The target is the anti-CBASS protein Acb1.

Target sequence: MHKQQNNGTYAAVKFTAATLDMLQDMQRELQLFEPVPRDKLHSTICFSRVNIPYAAINESRFIGTTGELEIFEHNGKRALVLLLESDYLKERHKYSRILGATYDFDEYRPHITLAYDIGARAKPGYHTRGLPVEISHEYSEDLDLNWKP

Starting binder sequence: SESLYGKIFDFSDKYKEYKKSGKKDEDLKEELADDLEDIIIMLNEEYGVDLDLDDFDFEDDDFDEQFSSIISAVLHSKVPFSIFDALFSLFFFN

Predicted structure:
Amino acid sequence: MHKQQNNGTYAAVKFTAATLDMLQDMQRELQLFEPVPRDKLHSTICFSRVNIPYAAINESRFIGTTGELEIFEHNGKRALVLLLESDYLKERHKYSRILGATYDFDEYRPHITLAYDIGARAKPGYHTRGLPVEISHEYSEDLDLNWKP
Amino acid sequence: SESLYGKIFDFSDKYKEYKKSGKKDEDLKEELADDLEDIIIMLNEEYGVDLDLDDFDFEDDDFDEQFSSIISAVLHSKVPFSIFDALFSLFFFN
């Protein structure tokens, strides 16, 4: 009970091998200098400073399609992200919010980060919309669950 | 004793305030430097990230470049998504 205020909740989706293969093909076609490794590709649902009873769904499913590439830029670093067109992810984020999750940002924009810094490179003109996205399952954890006195 | 995740969130909140001061709040700068050192030590101890403290300048008020180095090292480590997203959030949404 007393640790509720110091613990948060994290939830994300992991992808099927077929979707990971597609994402890595995209990373290779884009010739990214430091692509996010296969085992780090994910999409976040919930990143809450408050602990909530999030019930992860352990089922494989199609969740939507790929959208546009975008650059998220801050402090001179330019991340290349792939936006996702996914009602599933939006509804799962909303589920977490109904349970009381916080969210540090103005708008939840489902996405996959493909590279955390592409330098001064212009946003690639590679066409990315409309590819099916399949998750293997949701993953969740309490943040700071292993605190040691 | 604070957890790594708690340290990262505390750093994020303080760094936001430090930048709002125009990087002139000297007390916050010293706290941020201490917290950054603690984060590096905890990443090494808890996840074996193998960061070298000698590669960091704790007197420098530009923490963004130093976090960039941490992100690069963590990218190929066993750090869980939650810690990685916390570090990423510091980098992109602060």

The structures and binding effects described here, however plausible, are computed predictions and have not been measured.

## Round 1: F93L

F93L replaces the binder's Phe93, a loop residue resting against the target's Phe72 and Phe105. In comparison to the starting design, the binder carrying F93L shows essentially no change in predicted affinity. Leucine reaches the same target rings, which suggests that this position does not need an aromatic side chain. The starting design stays in place.

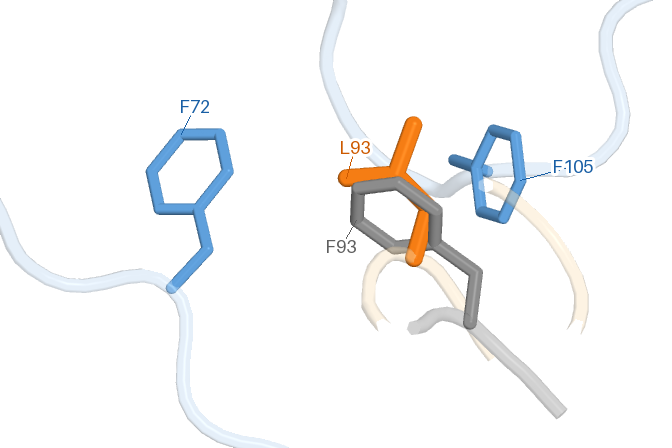
F93L beside the target's Phe72 and Phe105, with the old side chain gray, the new one orange and target residues blue. Each close-up shows one of several predicted models, with close polar atoms joined by dashes; some don't hold up in repeat predictions, and the text doesn't count them.

## Round 2: S3T+Y5L

The binder's Ser3, in the opening loop, touches the target's Asp144, while Tyr5, in helix 1, lies against the target's Leu143. On a quick pass, S3T+Y5L seems to help predicted binding. Thr3 keeps its contact and adds a hydrogen bond to the Asp144 backbone, and Leu5 still meets Leu143. The added bond or the leucine pairing could be responsible, but their effects cannot be separated. Both replacements are carried forward.

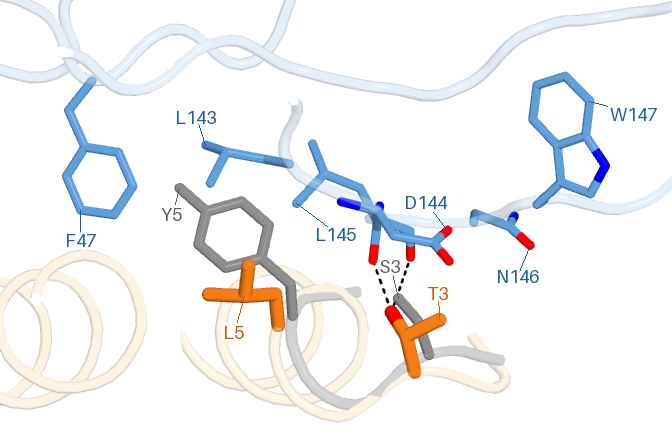
S3T+Y5L near the target's Phe47 and the stretch from Leu143 to Trp147.

## Round 3: F81L

Phe81, in the binder's helix 4, sits against the target's Tyr10, Lys14, Lys40 and His42. The predicted binding outcome for F81L, with the best design so far as the point of comparison, is a gain. Leu81 keeps these neighbors except for Lys14, and a hydrogen bond from the binder's His76 to the target's Glu34 also disappears. Lost contacts do not explain the gain, though a smaller side chain may settle more easily here. F81L is kept.

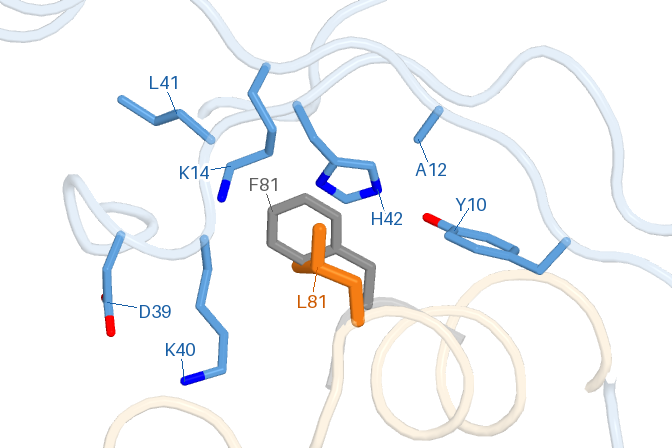
F81L among target residues including Tyr10, Lys14, Lys40 and His42.

## Round 4: F93P

In the best design so far, the binder's Phe93 touches only the target's Phe105. Provided F93P is present, the binder's hold on the target is predicted to tighten. Pro93 meets both Phe72 and Phe105. Leucine reached those rings too without a benefit, so the gain may come from proline restraining the binder's tail. F93P is carried forward.

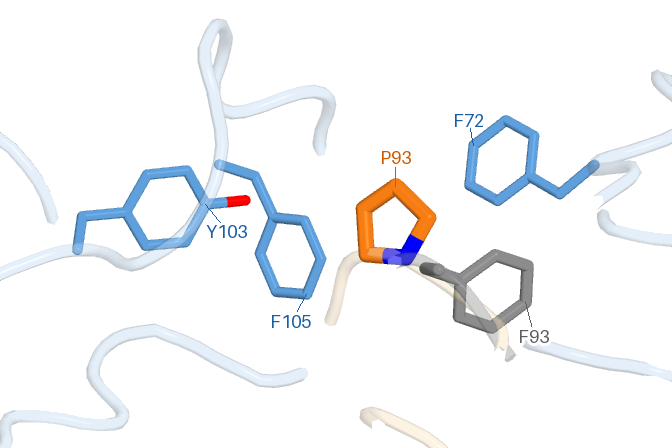
F93P near the target's Phe72, Tyr103 and Phe105, with the old binder laid onto the new pose.

## Round 5: L75F

Leu75, in the binder's helix 3, nestles against the target's Glu34, Val36 and Pro37. Compared with the best design so far, the binder carrying L75F shows a loss of predicted affinity. Phe75 still reaches Glu34 and Pro37 but gives up Val36, suggesting that a flat ring follows this target loop less well than a branched side chain. Leu75 stays.

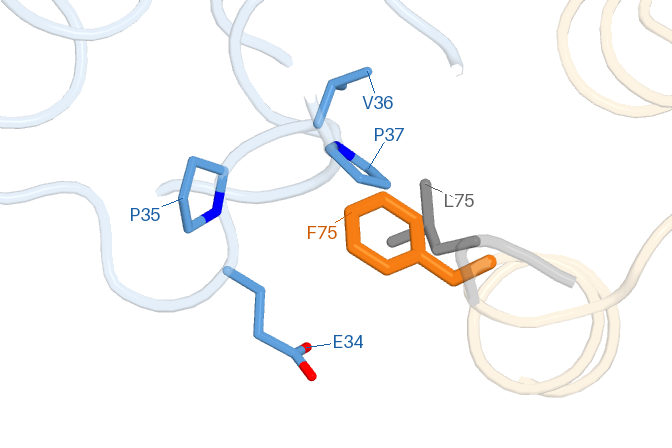
L75F beside the target's Glu34, Pro35, Val36 and Pro37.

## Round 6: E65D+F84Y

The binder's Glu65, in helix 3, only grazes the target's Lys77, and Phe84, in helix 4, leans on the target's Lys40. At first look, E65D+F84Y seems to help binding in the model. Asp65 forms a salt bridge with Lys77, while Tyr84 lies against His42 instead of Lys40. The shorter acid may place its charge better, and tyrosine may suit the polar surroundings, but neither is tested alone. Both are kept.

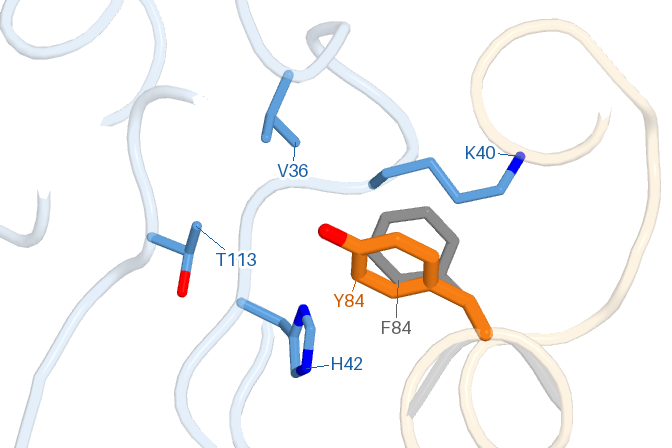
F84Y near the target's Val36, Lys40, His42 and Thr113.

## Round 7: A86W

Ala86, in the binder's helix 4, sits against the target's Phe47. Relative to the best design so far, the predicted binding outcome for A86W is a large loss. Trp86 touches Phe47 and also Leu143, but the binder's Phe9 loses Phe47, and its Asn94 loses both Thr44 and Phe47. The bulky ring probably crowds these neighbors away, and new contacts near the binder's N-terminus do not compensate. Ala86 is retained.

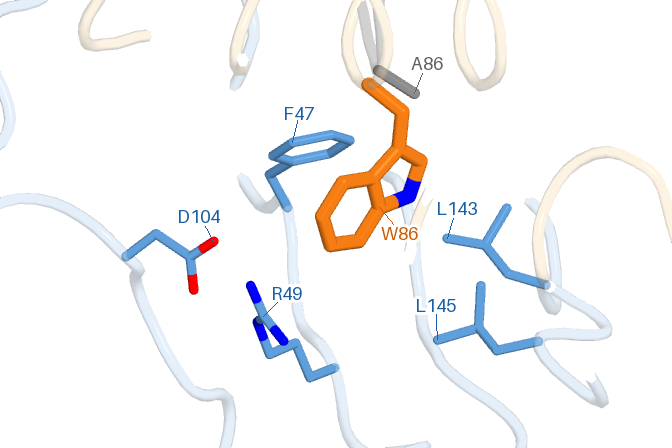
A86W among target residues including Phe47, Arg49, Leu143 and Leu145.

## Round 8: E2K

Glu2, in the binder's opening loop, forms a salt bridge with the target's Lys148. With E2K present, the binder's grip is expected to stay about the same. Lys2 loses the bridge and only brushes the target's Asn146 and Trp147. A charge pair between chain ends, which are often mobile, may contribute little. E2K is not adopted.

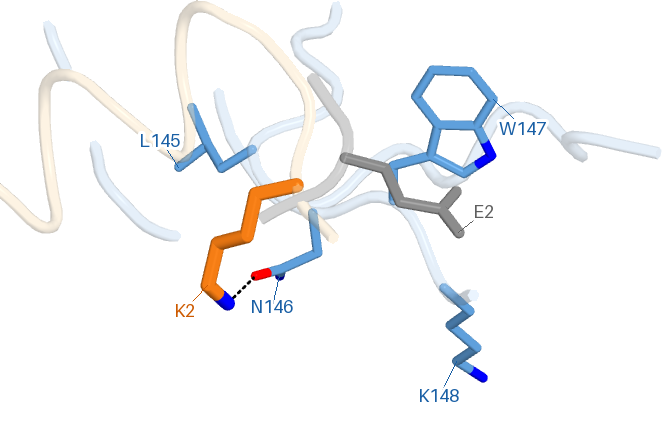
E2K beside the target's Leu145, Asn146, Trp147 and Lys148.

## Round 9: S1V+S68P

The binder's Ser1 makes only glancing contact with the target's Leu145 and Asn146, while Ser68, in helix 3, hydrogen bonds to the target's Lys77 and Tyr116. Against the best design so far, the binder carrying S1V+S68P shows a large loss of predicted affinity.

Val1 just skims Lys148, and Pro68 touches Lys77 but makes neither hydrogen bond. The binder's Asp64 and Phe92 also lose their packing against the target's Asn75 and Lys77, respectively. Proline lacks the backbone NH that a helix relies on, making it the likelier cause, though it is not isolated. Both are discarded.

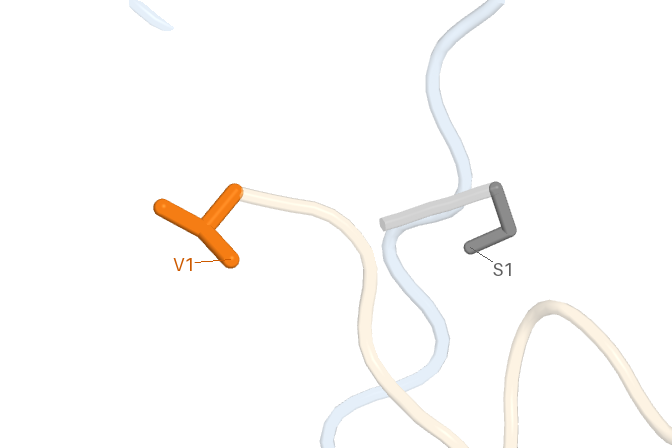
S1V, with the old binder laid onto the new pose and no target residue close enough to be drawn.

## Round 10: T3H+H76M

The binder's Thr3 hydrogen bonds to the backbone of the target's Asp144, and His76, in helix 3, lightly touches the target's Glu34. On a quick pass, T3H+H76M seems to hurt predicted binding. His3 rests against Trp147 instead of Asp144, and Met76 only grazes Pro37. Losing the backbone hydrogen bond is a plausible cause, although the methionine may contribute. Neither is kept.

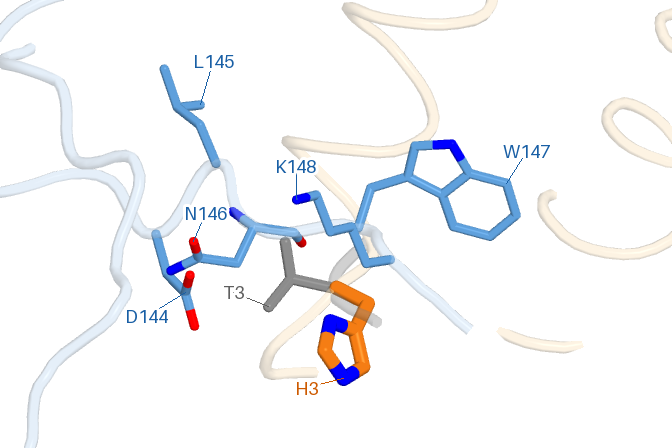
T3H beside the target stretch from Asp144 to Lys148.

## Round 11: L90N+F92L

Leu90, in the binder's helix 4, brushes the target's His74. Phe92, in the following loop, is surrounded by the target's Phe72, Glu73, His74, Lys77, Ala79 and Tyr116. The modelled binding outcome for L90N+F92L, set against the best design so far, is a large loss.

Asn90 gains a backbone hydrogen bond to the target's Asn75, but Leu92 retains only Ala79. The binder's Asp64 also loses its hydrogen bond to Asn75. Leucine probably underfills the site the ring occupied, though L90N may share the blame. Both are dropped.

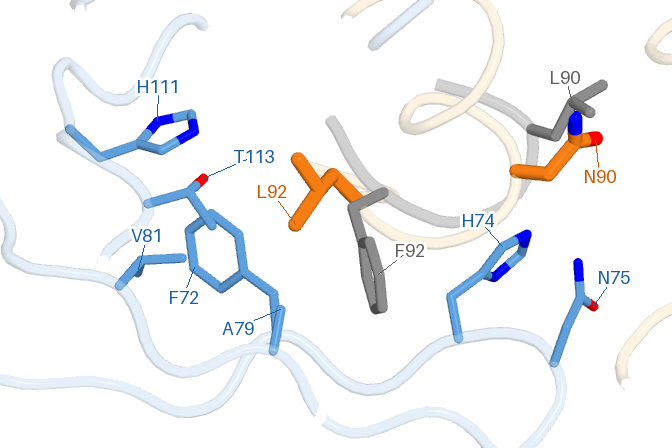
L90N+F92L among target residues including Phe72, His74, Asn75 and Ala79.

## Round 12: L5Y+S82H

The binder's Leu5 touches the target's Leu143, while Ser82, in helix 4, sits against the target's Tyr10 and hydrogen bonds to its Glu141. Provided L5Y+S82H is present, the binder's hold is predicted to loosen greatly.

Tyr5 spreads across Phe47, Leu143 and Leu145. His82 touches Tyr10, Glu141 and Leu143, but the hydrogen bond is gone. Two larger side chains may be competing for room around Leu143, and the lost bond may add to the cost. Neither is carried forward.

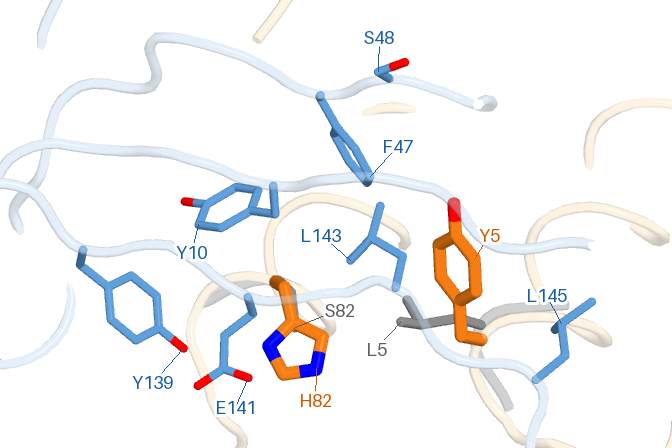
L5Y+S82H near target residues including Tyr10, Phe47, Glu141 and Leu143.

## Round 13: S68H+S72N

In the binder's helix 3, Ser68 hydrogen bonds to the target's Lys77 and Tyr116, and Ser72 to the target's Glu34. In comparison to the best design so far, the binder carrying S68H+S72N shows little change in predicted affinity.

His68 lies against Lys77, Tyr116 and Asp117, while Asn72 only skims Glu34 and Tyr116. Histidine's broader packing may offset the missing hydrogen bonds. This tolerance suggests that the loss in round 9 involved more than those bonds at position 68. The serines stay.

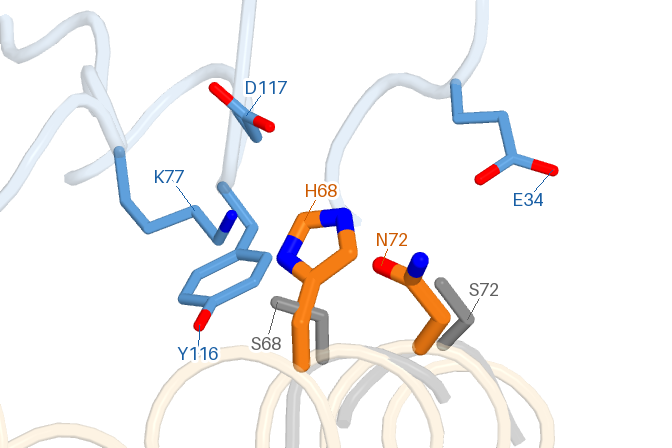
S68H+S72N near the target's Glu34, Lys77, Tyr116 and Asp117.

## Round 14: S89E+L90A

In the binder's helix 4, Ser89 rests against the target's Phe105, and Leu90 grazes the target's His74. At first look, S89E+L90A seems to hurt predicted binding severely.

Glu89 meets Phe47 and Phe105, and Ala90 has no lasting target contact. The binder's Asp65 loses its salt bridge, while its Phe91 and Phe92 lose the target's Tyr116 and Phe72, respectively. A charge between aromatic rings may be costly. Leu90 may also support the binder's own fold, since both rounds replacing it fare poorly. Both replacements are discarded.

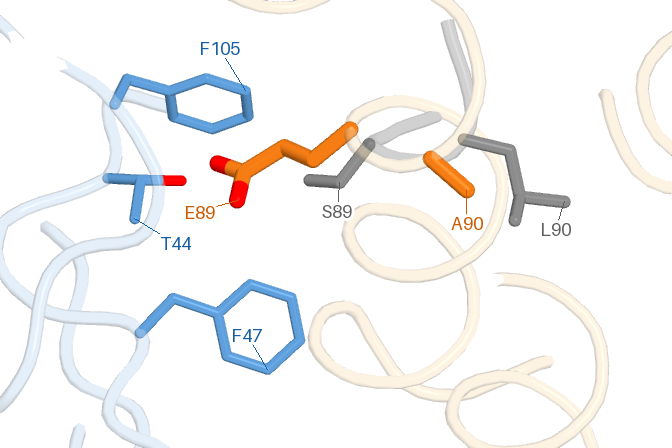
S89E+L90A near the target's Thr44, Phe47 and Phe105.

## Round 15: I71F

Ile71, in the binder's helix 3, lies against the target's Tyr116. The predicted binding outcome for I71F, relative to the best design so far, is a loss. Phe71 touches the same tyrosine and nothing new, so the contacts leave the result unexplained. Ile71 stays.

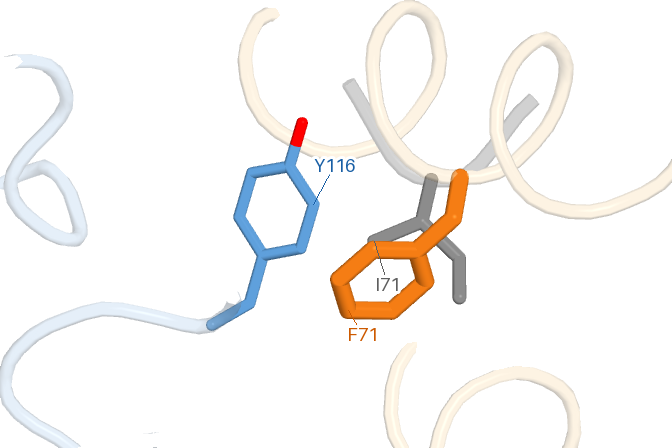
I71F beside the target's Tyr116.

## What the predictions favor

The best design overall comes from round 6 and carries S3T+Y5L+E65D+F81L+F84Y+F93P. Its modelled interface is confident, and it is predicted to bind far better than the starting design.

Final binder sequence: SETLLGKIFDFSDKYKEYKKSGKKDEDLKEELADDLEDIIIMLNEEYGVDLDLDDFDFEDDDFDDQFSSIISAVLHSKVPLSIYDALFSLFFPN

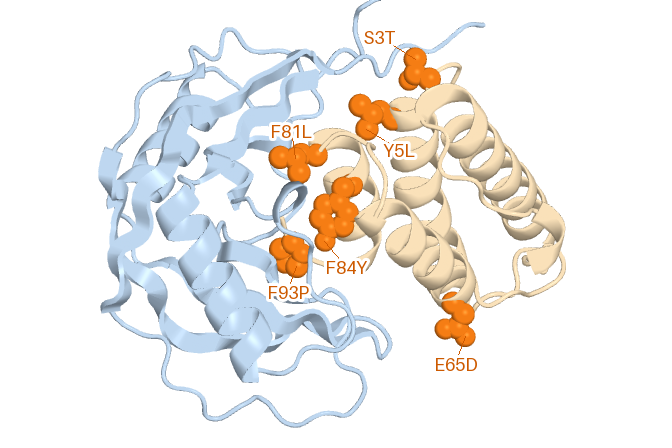
The final complex, with the target pale blue, the binder pale orange and side chains that differ from the start as orange spheres.

The binder's helix 4 and tail carry much of the interface. The predictions favor leucine at 81, small residues at 82, 86 and 89, phenylalanine at 92 and proline at 93, with Leu90 left in place. The binder's Asp85 hydrogen bonds to the target's Tyr10, His42 and Thr44, and its Phe88 and Phe91 meet the target's Tyr116, though none of these binder positions is varied.

In helix 3, the predictions favor branched aliphatic side chains at 71 and 75. Asp65, facing the target's Lys77, is favored together with Tyr84, as is the pair Thr3 and Leu5 along the target's Leu143 and Asp144. Binder positions 2, 68 and 72 appear more forgiving.

The clearest thing to avoid is added bulk at binder positions 71, 75 and 86. Paired replacements also argue, less directly, against proline at 68, histidine at 82, a charge at 89 and a smaller side chain at 92. The predictions favor side chains that fit without displacing their neighbors, even when a larger one would touch more of the target.